User: The target is an LpdD-like chaperone-like domain-containing protein from Desulfitobacteriaceae, possibly just one domain of it.

Target sequence: MWQGQEGEGRCLLTLILTDTGNGIHGLLTGGEKPHIGGVVLALPRPSLSGGGWSSDVYITPVPGHKDVDVARTAAETLARELRLPVAITAGIHSDHLCPEELSKIICHCNTLTSSALAFFKNKN

Starting minibinder, 94 residues: GNKELAKYIFEQIEKAKELAKKVSEEAVEKLEKIEKRIKEIIEKLPDPSPFLERLIALLDQQLYNVVYMNEEGSEEDKRYAVKIFLTTFSRFLD

The predicted pose of the binder on its target:
């Protein structure tokens, strides 16, 4: 299990990832009222261009929520780089986010993704 | 075979275009580009069967989301479902 946090206050993000043996399950939470806003499943595959790996991403949003797309990049990246299926449940809720706050949240998610990737690659 | 799989795919894309038209003309234009890209990939691949099977799995799931939100969601939910559909397929075709 890996866990990380980035940011503070309204922009605090927590990512929890569990290795299920042949895949990774995760929870990405943040904001003032954490919840379930959607689910992302990323499946690794060879790139269509033939120059490496990519992933197929399946997203199911929950009505009334638009936060699941933040988890897309994390799931896509982890699945591609680790060559494992990755499922992330996203629950990020903050009312009236300004563009700067949204940008911080995206940046924090990218940082968490990089840290998690380094951890799982070192496990072999 | 592959001809039947491709026929199914393009029929489902036409359904997606009908729902996307309710959202914006831009969404329909993006679906037309996706359709062209799919045709190009089919022509280039020596055996397109694995690609077509993955595409059907993704298309069935994502179209279900669009249909569901069109019937049960708010106007904002409809727009978001179409956005997710377009983004997902753009990434799938990379």
């Amino acid at each position: 299990m890996w866990q990380g946090q980035e940011g503070e206050g309204r922009c605090l993000l927590t990512l929890i990832l569990t290795d299920t043996g042949n895949g990774i399950h995760g929870l990405l939470t943040g904001g003032e009222k954490p919840h379930i806003g959607g689910v992302v499943l990323a499946l690794p595959r060879p790139s269509l261009s033939g120059g490496g790996w990519s992933s197929d991403v399946y997203i199911t949003p929950v009505p009334g929520h638009k936060d699941v797309d933040v988890a897309r990049t994390a799931a896509e990246t982890l699945a591609r780089e680790l060559r494992l299926p990755v499922a992330i449940t996203a629950g990020i809720h903050s009312d009236h986010l300004c563009p700067e706050e949204l940008s911080k949240i995206i940046c924090h998610c990218n940082t968490l993704t990089s840290s998690a990737l380094a951890f799982f690659k070192n496990k072999n | 075979g592959n001809k039947e799989l491709a026929k199914y795919i393009f029929e489902q894309i036409e359904k997606a275009k009908e729902l996307a038209k309710k959202v914006s003309e831009e969404a329909v234009e993006k679906l037309e580009k996706i359709e062209k890209r799919i045709k190009e990939i089919i022509e280039k691949l020596p055996d397109p069967s694995p690609f077509l099977e993955r595409l059907i799995a993704l298309l069935d799931q994502q179209l279900y989301n669009v249909v569901y939100m069109n019937e049960e969601g708010s106007e904002e939910d409809k727009r978001y479902a179409v956005k997710i559909f377009l983004t997902t397929f753009s990434r799938f075709l990379d």

What does the site look like?

Reply: It centres on a target strand running from Ser54 to Pro61. Around this lie Arg45, a loop carrying Leu48, another loop from Val62 to Lys66, and helical residues including Asp69, Arg72 and Glu76. The binder meets this surface with helices 3 and 4. Every verdict on binding comes from a prediction, and the structures too are computed rather than measured.

User: The first mutant combines L5R in helix 1 and P50D in helix 3. Neither original residue keeps steady contact with the target. Rate the pair as a modification to binding.

Reply: Beneficial, most likely: predicted binding improves, and this becomes the working design. Neither new residue makes steady contact either, so the contacts don't explain the gain.

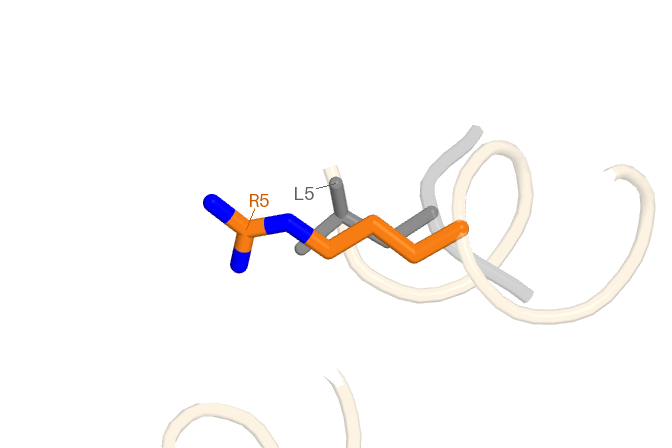
L5R, with no target residue near enough to draw; close-ups show old side chains in gray, new ones in orange and target residues in blue. Here and below, any dashes link polar atoms that lie close in one sampled model; the text follows the consensus of the predictions, so the two can differ.

User: Next come Q61I, D77S and D94H. Binder Gln61 hydrogen-bonds to target Thr60, Asp77 rests on target Pro63 and bonds to the Gly64 backbone, and Asp94 only grazes the target. True or false: this mutant binds less tightly than the working design.

Reply: True, it is predicted to bind far less tightly. No reliable pose emerges. Lost hydrogen bonds may be responsible, but the three replacements cannot be separated.

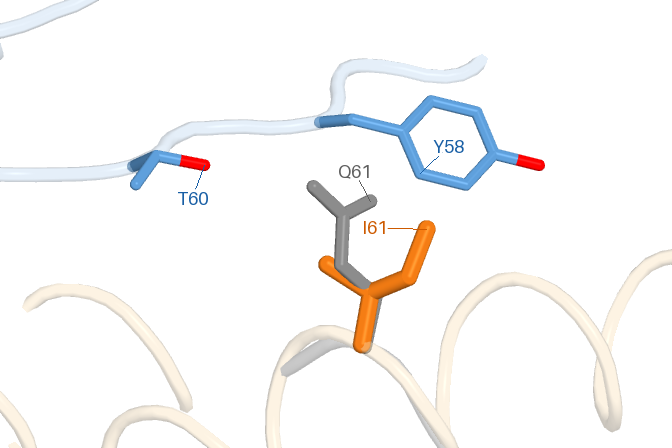
Q61I laid onto the earlier design's pose, with target Tyr58 and Thr60.

User: Asp94, the binder's last residue, brushes target Arg45, Leu48 and Ser54. Is the binder worse after D94E alone?

Reply: No, predicted binding is about the same, and the working design keeps Asp94. Glu94 forms a backbone-to-backbone hydrogen bond with target Leu48. The charge is unchanged, and that bond apparently adds little.

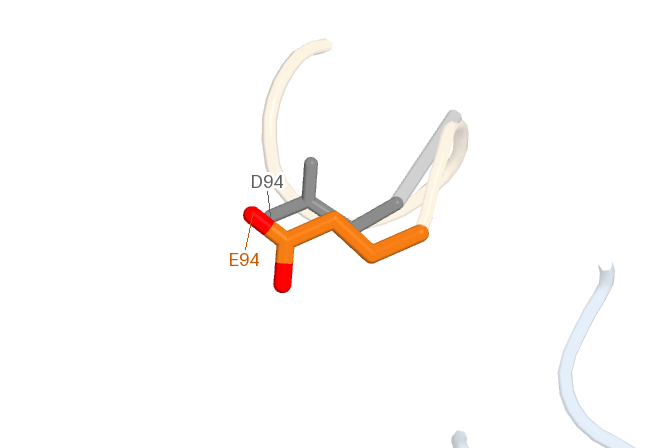
D94E, with no target residue close enough to draw.

User: Binder Leu58 lies against target Tyr58, and Asp77 meets target Pro63 and Gly64. Binder Tyr80 sits among target Pro61, Lys66, Val68 and Asp69, hydrogen-bonding to the Lys66 and Asp69 backbones. Rate L58I, D77F and Y80F together.

Reply: Harmful, according to the prediction, which cannot place this mutant with confidence. Phenylalanine can make none of the side-chain hydrogen bonds of Asp77 or Tyr80, a plausible cause, though L58I may contribute.

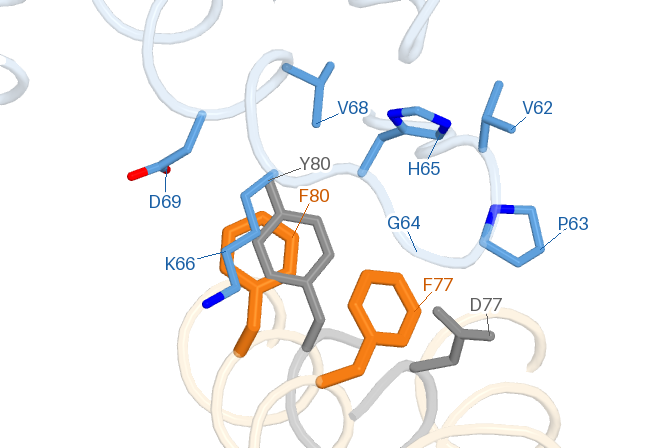
Y80F and D77F, with target residues including Pro63, Gly64, Lys66 and Asp69.

User: D77G with D94P again alters the binder's contact with target Pro63 and Gly64, along with its lightly touching end. True or false: this mutant binds less tightly than the working design.

Reply: True, modelled binding is much weaker, and the pose is uncertain. All three mutants lacking Asp77 fare worse, which suggests that its bond to target Gly64 matters, but each carries other replacements.

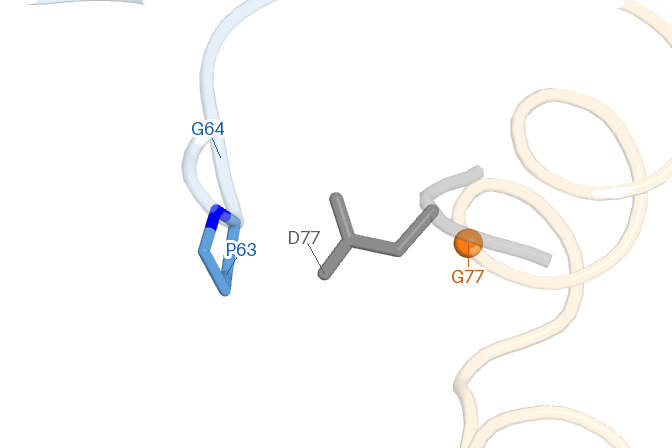
D77G laid onto the earlier design's pose, with target Pro63 and Gly64.

User: Binder Tyr80 provides both ring packing and hydrogen bonds to the backbone of target Lys66 and Asp69. Is the binder worse after Y80E alone?

Reply: Yes, it is expected to bind worse, with no dependable pose. Glutamate probably fails to fill the ring's space, and would bring negative charge near target Asp69.

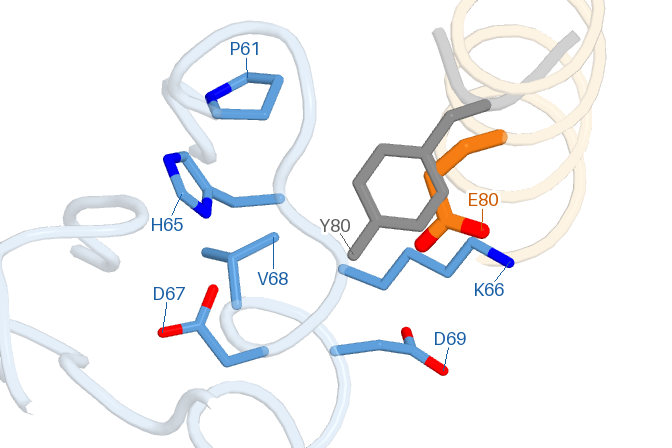
Y80E, with target residues including Pro61, Lys66, Val68 and Asp69.

User: Ile84 in binder helix 4 presses against target Ile59, and its backbone hydrogen-bonds to target Arg72. Rate I84N.

Reply: Most likely harmful: computed binding weakens, and the new contacts cannot be trusted. A polar amide is presumably a poor partner for the hydrophobic side chain of target Ile59.

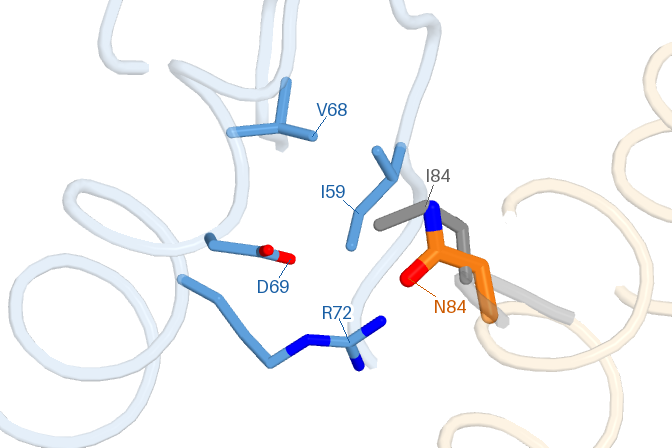
I84N, with target Ile59, Val68, Asp69 and Arg72.

User: Further along that helix, Arg91 leans on target Glu76 and forms a salt bridge with it. True or false: the R91A mutant binds less tightly than the working design.

Reply: False; it is predicted to bind more tightly, so R91A is carried forward. The Ala91 backbone hydrogen-bonds to target Arg45. Binder Thr88 now packs against target Ile59, while Ile84 and Thr88 lose their bonds to target Arg72. A small side chain may let the helix settle differently, outweighing a salt bridge, which is often worth little when exposed to water.

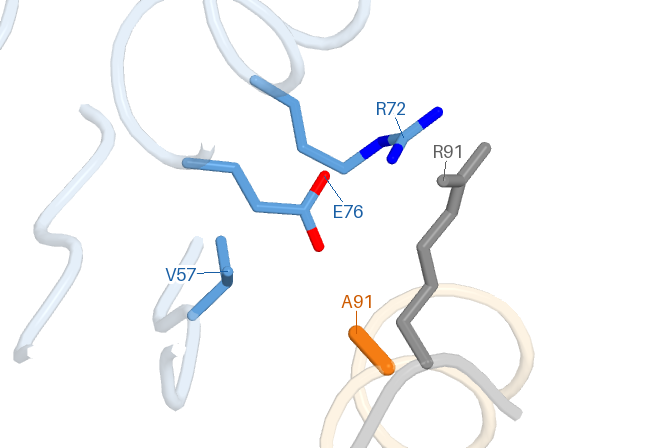
R91A, with target Val57, Arg72 and Glu76.

User: Binder Tyr80 still nestles against target Pro61, Lys66 and Val68 and bonds to the nearby backbone. Is the binder worse after Y80W?

Reply: Yes, far worse in the prediction, and no convincing pose is found. Tryptophan is bulkier and lacks the hydroxyl. Taken with Y80E, this suggests that the site needs both tyrosine's shape and its hydrogen bonding.

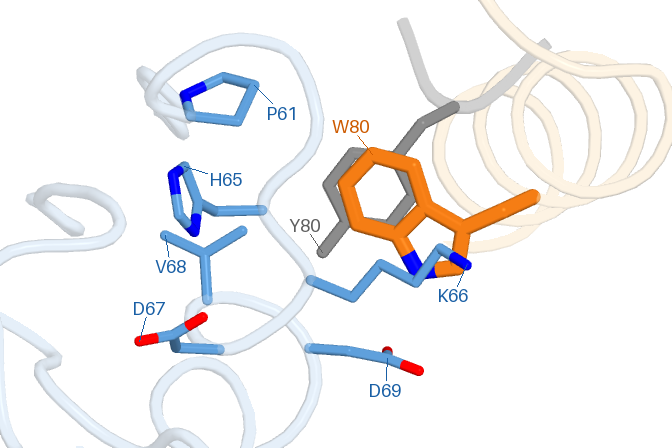
Y80W, with target residues including Pro61, Lys66, Val68 and Asp69.

User: Binder Ile41, in helix 2, just reaches target Leu48. Binder Arg54 forms a salt bridge with target Asp56 while sitting near the like-charged Arg45, and Asp94 skims the target. Rate I41V, R54N and D94F together.

Reply: Very harmful, the prediction indicates, leaving no reliable pose. Losing the salt bridge may cost more than easing the repulsion gains, although the other replacements could share the blame.

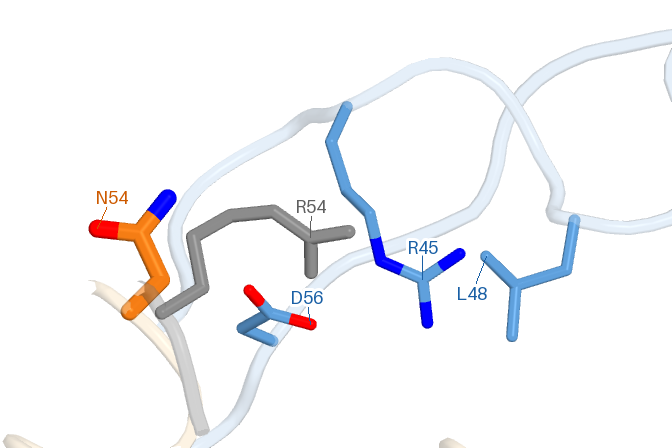
R54N laid onto the earlier design's pose, with target Arg45, Leu48 and Asp56.

User: Glu76 in the binder's helix 4 lies along target Lys66 and pairs with its charge. True or false: the E76Y mutant binds less tightly than the working design.

Reply: True, computed binding falls sharply. Tyr76 still touches target Lys66, and binder Ile84 gains contact with target Pro61, but the salt bridge is gone. This charge pair seems important, unlike the one binder Arg91 made.

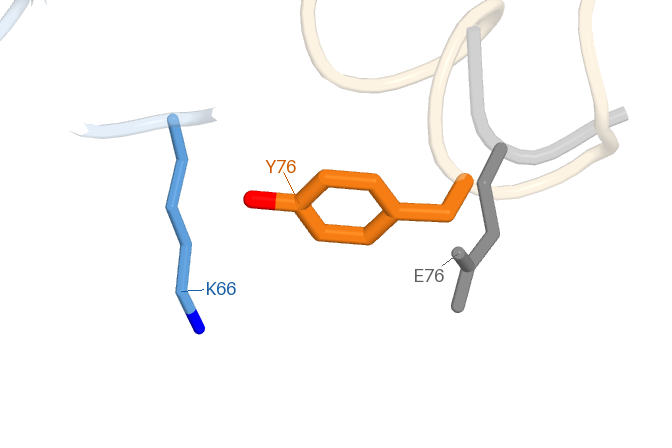
E76Y, with target Lys66.

User: Now E76Y comes with I84H and D94I. Binder Glu76 pairs with target Lys66, Ile84 contacts target Ile59 and Asp69, and Asp94 makes only glancing contact. Is this mutant a worse binder than the working design?

Reply: Yes, it is predicted to be much worse, and its placement is unresolved. E76Y is already very damaging alone, so the result says little about the other two.

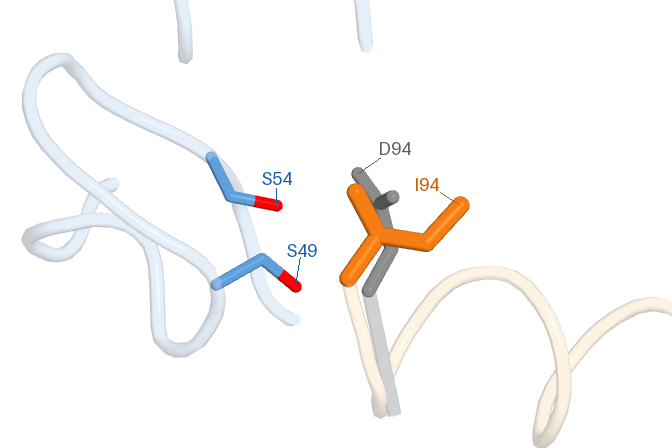
D94I, with target Ser49 and Ser54.

User: In binder helix 3, Leu58 packs against target Tyr58, and Met69 against target Pro61 and Pro63. Rate L58R with M69L.

Reply: Strongly harmful to modelled binding, with no trustworthy pose. Arginine puts a charge into a hydrophobic contact, and branched leucine may fit the prolines less well than flexible methionine. Either could account for the loss.

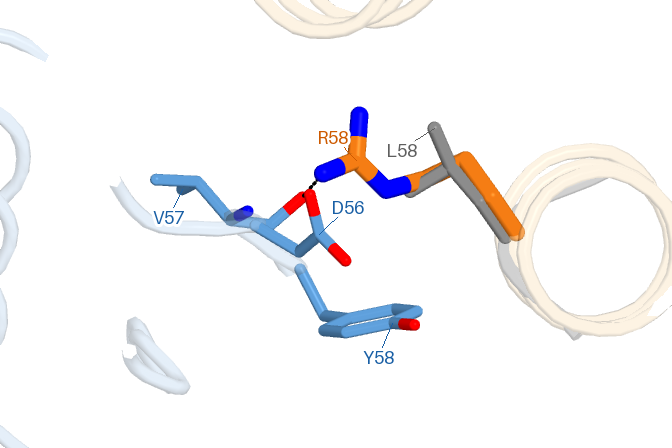
L58R, with target Asp56, Val57 and Tyr58.

User: In the working design, Gln61 of helix 3 now rests on target Tyr58. True or false: the Q61H mutant binds less tightly.

Reply: False; it is expected to bind more tightly, and Q61H joins the working design. His61 keeps the contact with target Tyr58 and adds a hydrogen bond to Thr60. Its rigid, polar ring probably serves both neighbours at once.

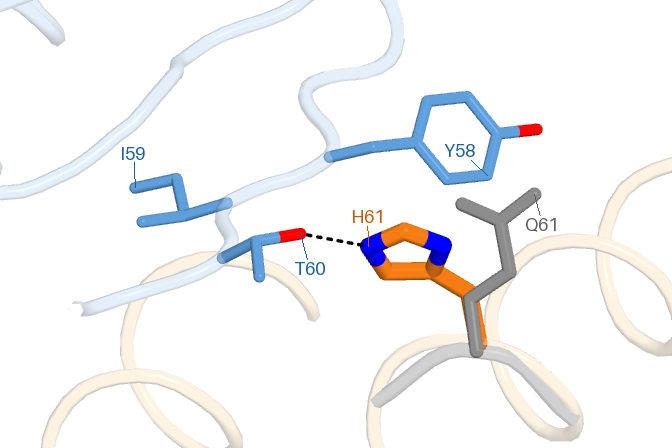
Q61H, with target Tyr58, Ile59 and Thr60.

User: Binder Ile41 hardly reaches target Leu48, Thr88 sits against target Ile59, and Asp94 brushes target Arg45, Ser47, Leu48 and Ser54. Is the binder worse after I41F, T88A and D94E?

Reply: No, it is predicted to bind better, and all three are kept. Phe41 packs against target Leu48, Ala88 only grazes target Val57 and Ile59, and binder Gln62 gains packing on that Ile59. The Glu94 backbone hydrogen-bonds to target Ser47, Ser54 and the Leu48 backbone. D94E alone is neutral in an earlier design, so better cover for Leu48 or a closer fit around Ile59 may be responsible, but neither is isolated.

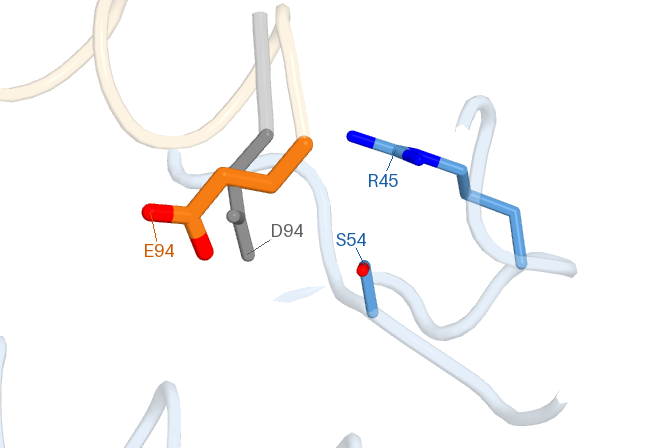
D94E, with target Arg45 and Ser54.

User: Gln62 in binder helix 3 now both touches target Ile59 and hydrogen-bonds to its backbone. Rate Q62N.

Reply: Very harmful, going by the prediction. Asn62 bonds to the backbones of target Val57 and Ile59 but loses the packing. Binder Ile84 trades target Asp69 for Pro61, and Glu94 loses its bond to target Ser54. The shorter side chain may shift the binder as it reaches for the strand, at a cost the extra hydrogen bond does not repay.

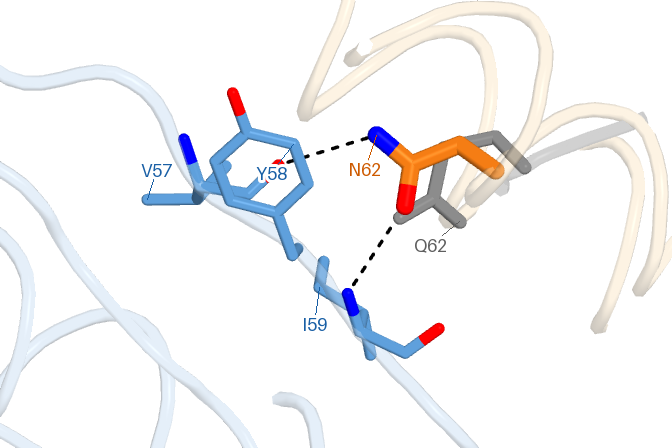
Q62N, with target Val57, Tyr58 and Ile59.

User: Binder Glu94 holds target Ser47, Leu48 and Ser54 through its backbone. True or false: the E94I mutant binds less tightly than the working design.

Reply: False; predicted binding is roughly equal, and Glu94 stays. The Ile94 backbone bonds to target Arg45, Leu48 and Ser54. As with D94E alone, the side chain seems to matter little, probably because the main chain makes the bonds.

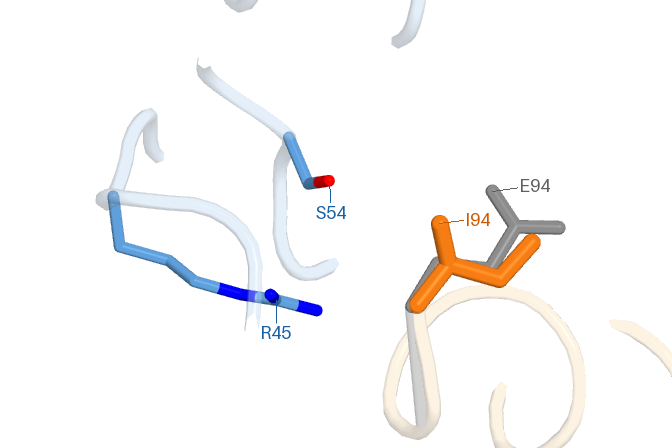
E94I, with target Arg45 and Ser54.

User: Which design is best overall?

Reply: The working design carrying L5R, I41F, P50D, Q61H, T88A, R91A and D94E. It is predicted to bind far better than the start, with a confidently modelled interface.

Final sequence: GNKERAKYIFEQIEKAKELAKKVSEEAVEKLEKIEKRIKEFIEKLPDPSDFLERLIALLDHQLYNVVYMNEEGSEEDKRYAVKIFLTAFSAFLE

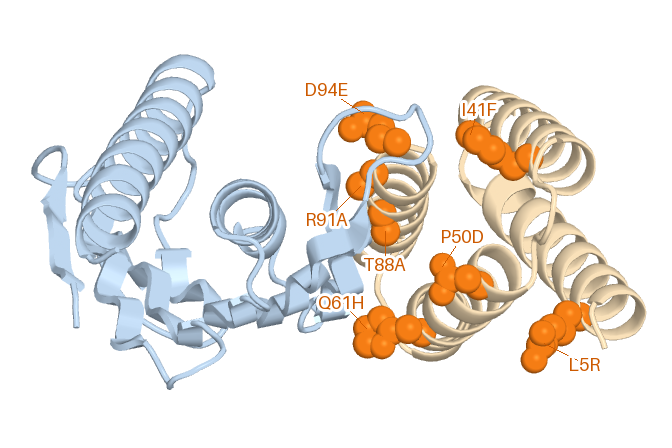
The whole final complex, with the target pale blue, the binder pale orange and side chains that differ from the start as orange spheres.

User: What does this target want from a binder?

Reply: The predictions favor a helix 3 that combines packing with hydrogen bonds along the target strand: His61 at target Tyr58 and Thr60, and Gln62 at target Ile59. On helix 4 they favor acidic Glu76 opposite target Lys66, Tyr80 bonded to the target backbone, hydrophobic Ile84 on target Ile59, and alanine over arginine at position 91.

Support is weaker for binder Phe41 on target Leu48, Arg54 with target Asp56, Leu58 on target Tyr58, Met69 on the target prolines, Asp77 at target Gly64, and small Ala88, since these change only in combinations. Binder Phe51, Asn65, Thr87 and Phe92 also make contact but are untested, while position 94 tolerates aspartate, glutamate or isoleucine.

The predictions argue against shortening binder Gln62, swapping Glu76 for tyrosine, replacing Tyr80 with an acidic or bulkier residue, or putting a polar amide in place of Ile84.